# A minibinder against DinB

The starting design was a 74-residue minibinder that rested two helices and its C-terminal tail against damage-inducible protein DinB from Pseudomonadota. All structures and binding outcomes here were computed, not measured.

Target sequence: MSASALLQSLFKYKAWANEALFTELESLDPAGHEAERHLAIRLLNHVYVVDQIFAAHLAGKPHPYTRVNTDATPTQQELHRAQAASDRWYLEYIATLPPERLSERVPFTFTDGMKGCMSREEILAHVATHGGYHRGGIGRIATQLSTAPPTDTLTTYLHSVEPERRTAAT

Starting design: MRPKPFSELSEDDKAFVRNNPGRLLELAVAAARGDEERAEEIAEELRAASSNDAFVTLLAEDPEYSIDLLMGDY

Co-folded model of the target and the binder:
Amino acid sequence: MSASALLQSLFKYKAWANEALFTELESLDPAGHEAERHLAIRLLNHVYVVDQIFAAHLAGKPHPYTRVNTDATPTQQELHRAQAASDRWYLEYIATLPPERLSERVPFTFTDGMKGCMSREEILAHVATHGGYHRGGIGRIATQLSTAPPTDTLTTYLHSVEPERRTAAT
Amino acid sequence: MRPKPFSELSEDDKAFVRNNPGRLLELAVAAARGDEERAEEIAEELRAASSNDAFVTLLAEDPEYSIDLLMGDY
């Protein structure tokens, strides 16, 4: 399996996990969980902002962010649409990027002014893992409220979309 | 007074945030719910762990700032 094919799987998993989490947040009782939903959306907005910063670096374009979140917290519906669009952008980027460019080093400046340099594939791996880290944190908020977080692992994703993997004969 | 991003905090305040992630999350939730009694209870416990009472007061009054500080590096 190529690095490009693995990254495509990881970002399909990321999109699937994001959709599941937004669906779970939409299902929360507004009267009982408004504060927790708001804070979960604040955390998810941080993930979105970081995704956009790195998308700009990958594209060689500027971005408007001076910090790793925004002053105003968007509505859940606004953020869901934005994250879905971002996830689609990343999938198209990976699908159209020539595999030999995955090792290209991209210099950039963090929002605090510190310098960084990562290969395209390292940036993509970071974007996938960083999103997973914060979805885990939101899942712990849900658990503290006696609600079950959605299942959010690559193994669950793979076996849900390719159930034939479970059979040894094929 | 004015919320600072994590990178501009003193080393003591950075350590405080890193050492108390669960209690800070509980504080943020209580504050966001408007549960002033619960938020003050948690804040008093955190003041026992902090040399910076004004910082704890700011965290108790601003749950979005508390969440922002709990976010890691990007």

On binder helix 2, Leu25 lay against target Ile141, and Arg33 formed a salt bridge with target Glu36. Helix 5 covered target Leu39 and Leu43 and paired its Glu64 and Asp68 with target Arg42. The binder's terminal Tyr74 sat among largely hydrophobic side chains.

## I67Y and M71I

Binder Ile67 touched target Leu39, Arg42 and Leu43, while binder Met71 met target Leu43, His46 and Asn69. With both replaced, predicted affinity was far lower than the starting design's. No reliable pose emerged to show which replacement was responsible.

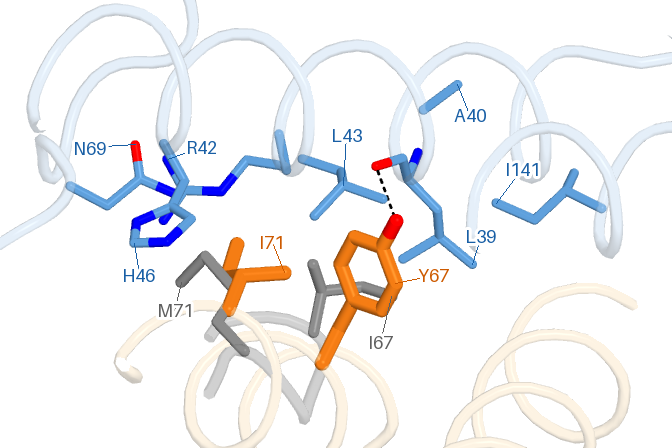
I67Y and M71I near target Leu39, Leu43 and His46, with old side chains gray, new ones orange and target residues blue. Only one of the repeated predictions is pictured each time, with dashes for its possible hydrogen bonds; only those that persist from model to model count as bonds in the text.

## D68W and M71N

This mutant replaced binder Asp68, which paired with target Arg42, and Met71, which lay on target Leu43. Its modelled affinity sank below that of the current lead, still the starting design. Losing the salt bridge may have contributed, but the pose was uncertain.

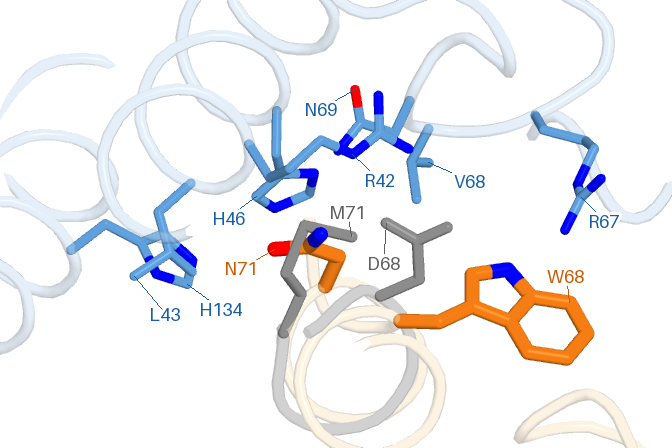
D68W and M71N near target Arg42, His46 and Asn69.

## A28E and R33N

Binder Ala28 grazed target Leu39, and binder Arg33 contacted target Ala35 and Glu36. The replacements were predicted to impair binding severely. No dependable pose resulted, though removing a positive charge and adding a negative one could be unfavorable near Glu36.

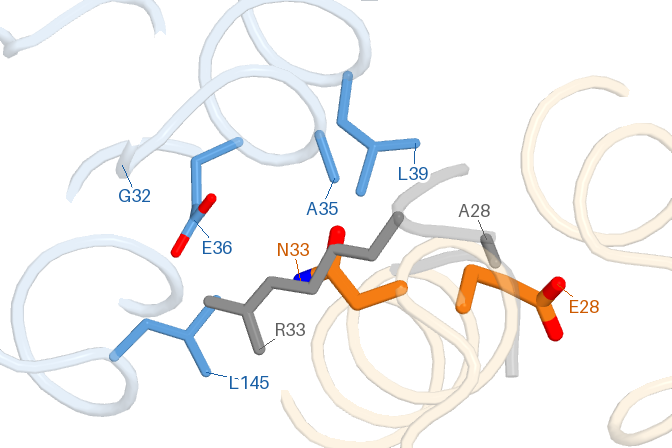
A28E and R33N near target Ala35, Glu36 and Leu39.

## S7D and I67V

The binder changed at Ser7, a loop residue without a steady partner, and Ile67, on target Leu39, Arg42 and Leu43. Essentially no net effect on predicted binding followed, and neither replacement was kept. Binder Asp7 approached the like-charged target Asp112. Val67 lost Arg42 but held both leucines, perhaps preserving the packing that mattered.

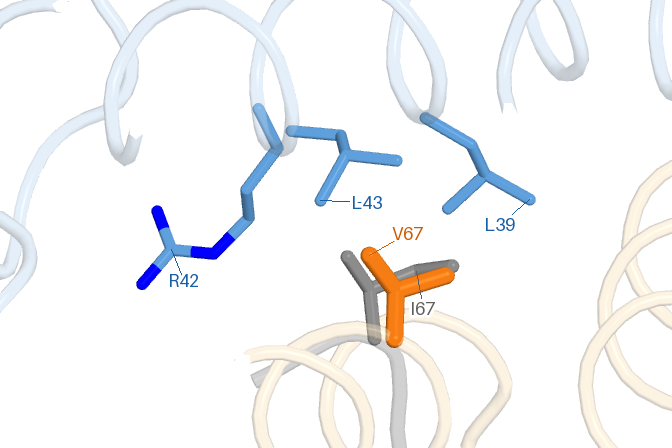
I67V beside target Leu39, Arg42 and Leu43.

## E26D

Glu26, on binder helix 2, had no lasting target contact. With aspartate there, predicted affinity was higher, and this mutant became the current lead. Asp26 formed a salt bridge with target Arg140 and a hydrogen bond to target Gln144, while the binder's Gly22 backbone also bonded to Arg140. The shorter side chain probably held the same charge in a better position.

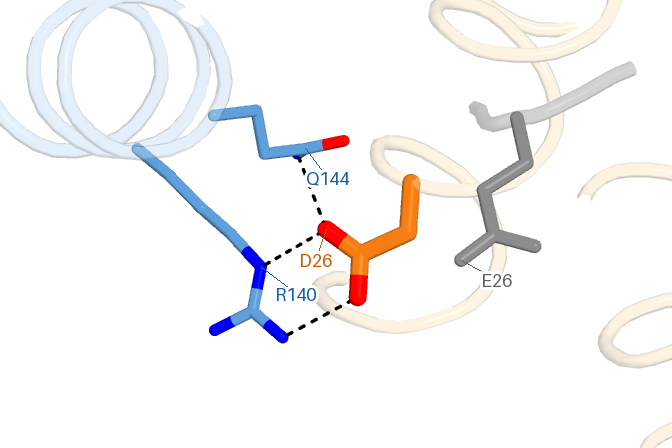
E26D beside target Arg140 and Gln144.

## I67Y

Binder Ile67, still on target Leu39, Arg42 and Leu43, was now replaced alone. Computed affinity fell far below the current lead's. The mutant could not be placed confidently, but tyrosine was plausibly too bulky for a site that accommodated isoleucine and valine.

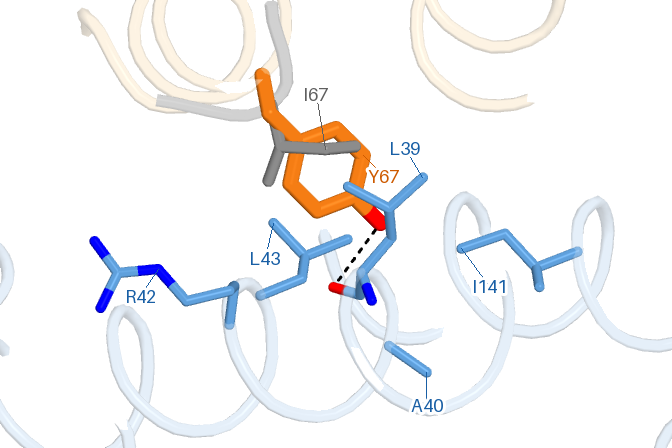
I67Y among target Leu39, Arg42 and Leu43.

## D26E and A31E

Binder Asp26 engaged target Arg140 and Gln144, whereas Ala31 had no steady partner. In the model, these replacements appeared to impair binding. Glu26 merely rested on Gln144, and Glu31 made no lasting contact. Undoing E26D probably explained the decline, although A31E may have contributed.

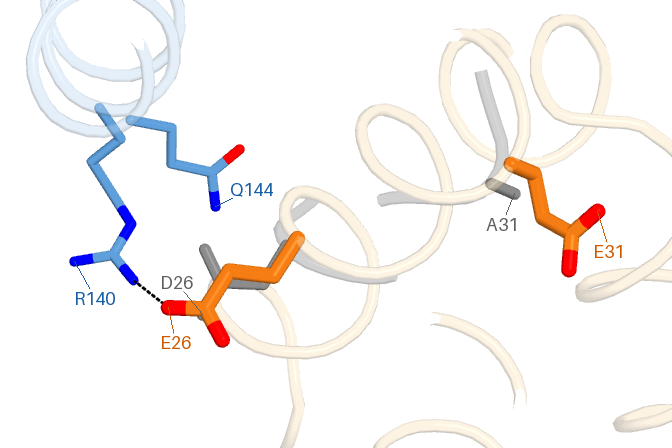
D26E and A31E with target Arg140 and Gln144.

## D26W and V29M

The binder changed at Asp26, the partner of target Arg140, and Val29, which touched target Ile141 and Gln144. Weaker predicted binding followed. Met29 kept valine's contacts, but Trp26 found none, and binder Arg33 lost its salt bridge. The missing charge pairs were a likely cause, though neither replacement was isolated.

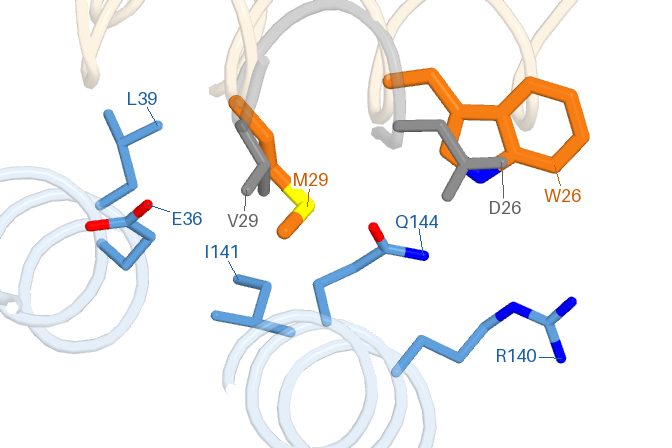
D26W and V29M near target Arg140, Ile141 and Gln144.

## G22A and M71G

Binder Gly22 bonded through its backbone to target Arg140, and binder Met71 lay against target Arg42, Leu43, His46 and Asn69. The mutant's predicted affinity was far higher, so both replacements joined E26D in the current lead. Ala22 only brushed Arg140, while the Gly71 backbone hydrogen-bonded to His46. Binder Ser7 and Asp68 gained contacts with target Asp112 and Asn69, respectively. Removing methionine may have let helix 5 settle closer, but the credit belonged to the pair.

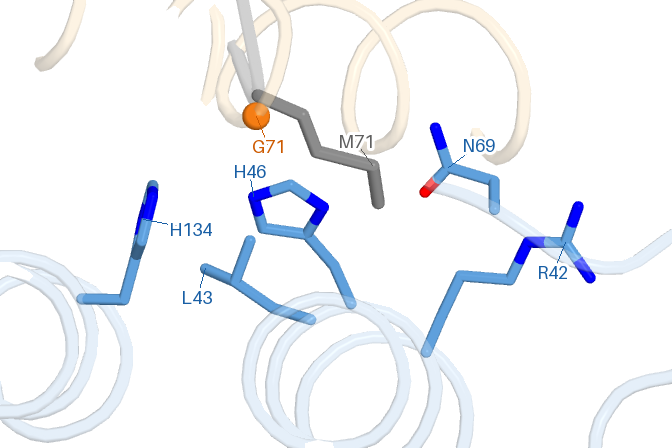
M71G near target Leu43, His46 and Asn69.

## D68W

Binder Asp68 paired with target Arg42 and touched Asn69. With tryptophan there, expected affinity dropped below the current lead's. Trp68 lay along the target loop at Arg67, Asn69 and Thr70, but this packing apparently could not make up for the salt bridge.

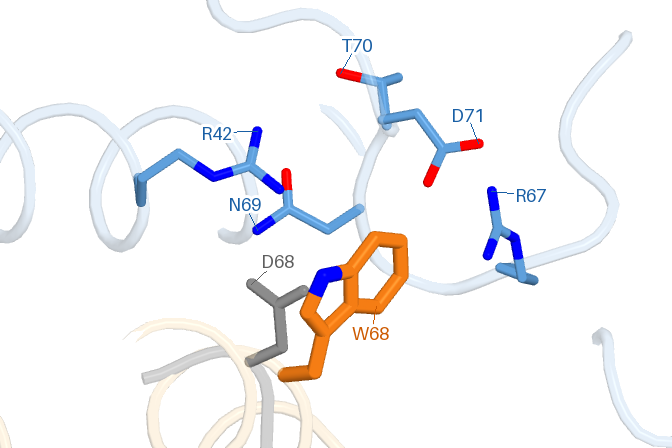
D68W near target Arg42, Arg67, Asn69 and Thr70.

## D68Y

Tyrosine next replaced the same binder aspartate beside target Arg42 and Asn69. It was predicted to impair binding greatly. Tyr68 found no steady partner, and binder Glu64 lost its packing on target His38 and Arg42. Binder Asp73 gained hydrogen bonds to target His46 and His130, seemingly too little compensation for the loosened hold on Arg42.

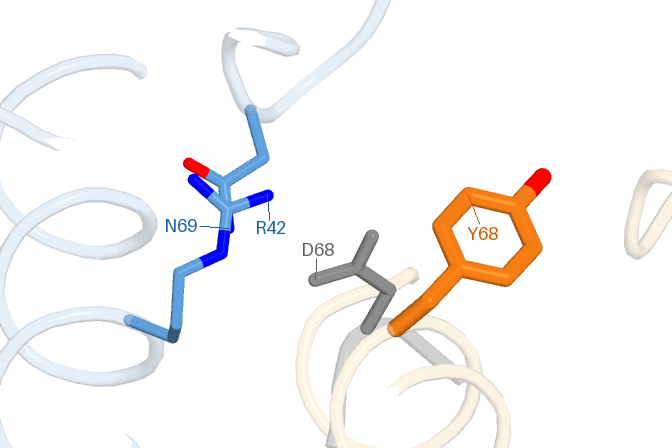
D68Y with target Arg42 and Asn69.

## G71T

The binder changed at Gly71, whose backbone bonded to target His46. A large loss of predicted binding followed. Thr71 touched His46 without that hydrogen bond, and the binder's contacts from Ser7 to target Asp112 and from Asp68 to target Asn69 disappeared. The branched side chain probably obstructed the backbone's close approach.

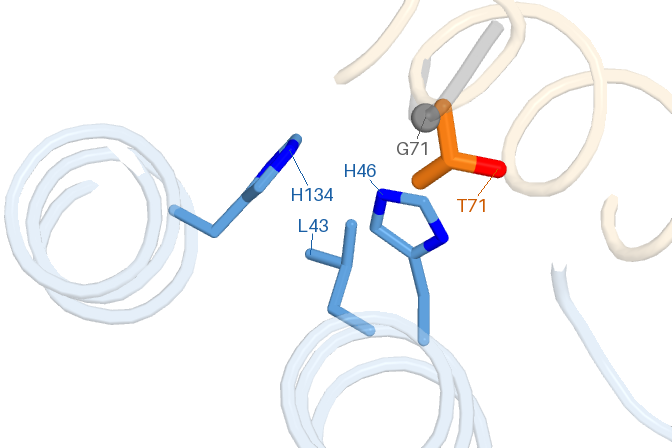
G71T near target Leu43, His46 and His134.

## A28M and P63I

Binder Ala28 skimmed target Leu39, and binder Pro63 rested against it. With both replaced, predicted affinity was far lower than the current lead's. Larger side chains may have crowded Leu39, but there was no trustworthy pose to confirm this.

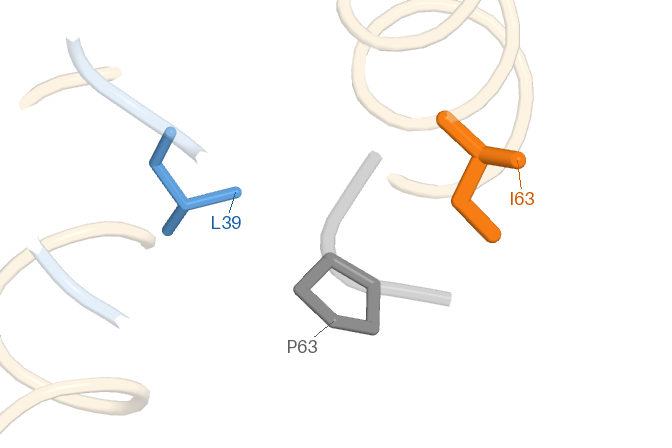
P63I beside target Leu39, with the mutant laid onto the earlier design's pose.

## G71F

Phenylalanine replaced binder Gly71, the backbone partner of target His46. Modelled affinity sank far below the current lead's. Phe71 reached target Leu43, and its backbone bonded to target His134 instead, while binder Ser7 and Leu25 lost contacts. As with threonine, added bulk seemed to unsettle the fit. Both mutants retained Ala22, suggesting that glycine itself mattered.

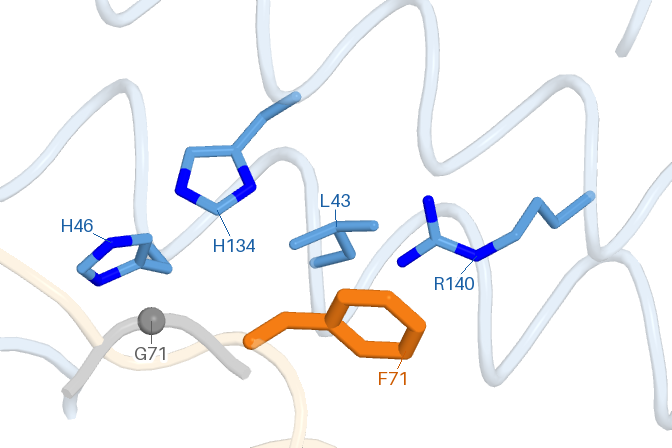
G71F near target Leu43, His46 and His134.

## E64N

Binder Glu64 hydrogen-bonded to target His38 and lay against both His38 and Arg42. The replacement appeared to impair computed binding. Asn64 kept the hydrogen bond and the Arg42 contact but no longer packed against His38. Shorter reach and the loss of negative charge near arginine may both have counted.

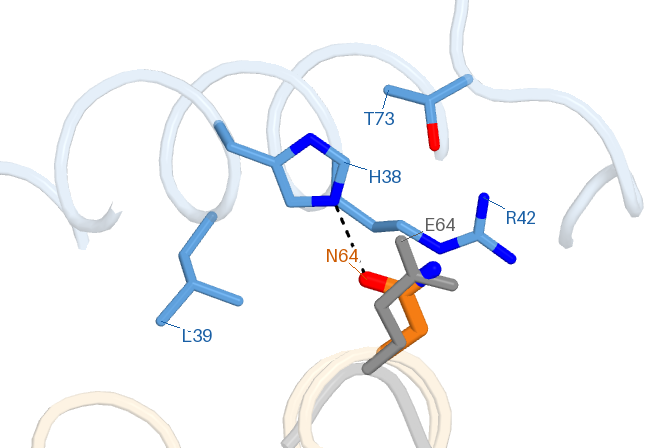
E64N near target His38 and Arg42.

## I67V and Y74P

The binder changed at Ile67, on target Leu39, Arg42 and Leu43, and at Tyr74, which touched target Val50, Ile53, Phe54, Val68 and Phe110. Reduced predicted binding followed. Val67 again lost Arg42, and Pro74 kept only Phe110 among those hydrophobic partners. Valine's earlier tolerance alongside S7D made proline the likelier cause.

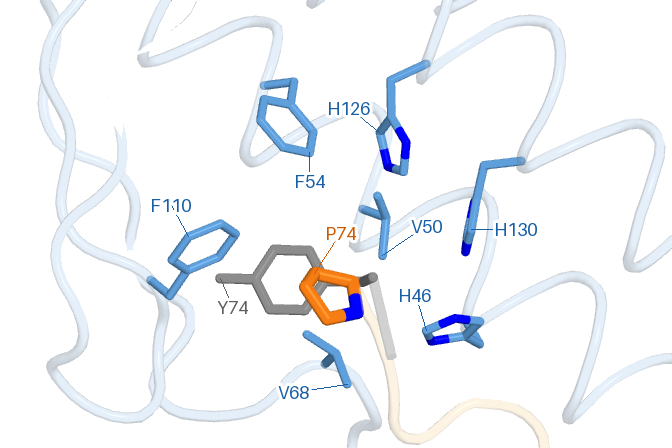
Y74P near target Val50, Phe54, Val68 and Phe110.

## Y74P

Binder Tyr74, which filled that hydrophobic site and hydrogen-bonded to the target's Thr111 backbone, was replaced alone. Predicted affinity was lower than the current lead's. Pro74 retained target Phe110 and a backbone bond to target His126 but lost the other partners. Its small ring presumably could not span the site, and it had no hydroxyl to offer Thr111.

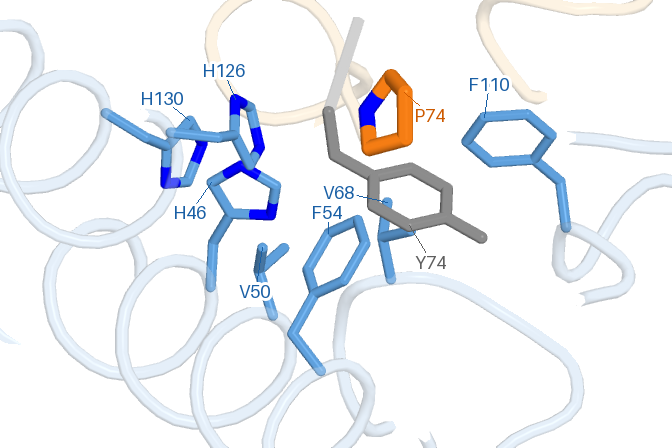
Y74P with target Phe54, Phe110 and His126.

## What DinB wants from a binder

The best design carried G22A, E26D and M71G. It had a confidently modelled interface and was predicted to bind far better than the starting design.

Final design: MRPKPFSELSEDDKAFVRNNPARLLDLAVAAARGDEERAEEIAEELRAASSNDAFVTLLAEDPEYSIDLLGGDY

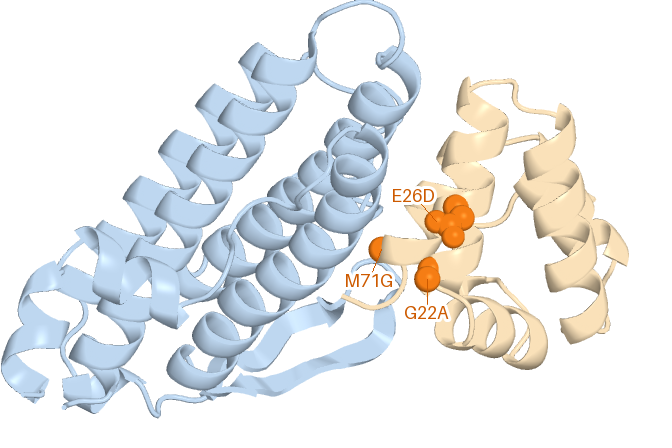
The final complex, with the target pale blue, the binder pale orange and the side chains that differ from the start as orange spheres.

The predictions favored well-placed acidic side chains facing the target's arginines: binder Asp26 at Arg140, and binder Glu64 and Asp68 around Arg42. Length mattered as well as charge, since glutamate at binder position 26 did not form aspartate's salt bridge.

They also favored a compact aliphatic residue at binder position 67 against target Leu39 and Leu43, glycine at 71 with its backbone bonded to target His46, and tyrosine at 74 in the hydrophobic site around target Phe54 and Phe110. Ala22's own contribution remained unresolved.

On the binder, the predictions argued against tyrosine at 67, aromatics at 68, threonine or phenylalanine at 71, asparagine at 64 and proline at 74. They also supported keeping Ala28, Arg33 and Pro63, although that evidence came only from paired replacements without reliable poses.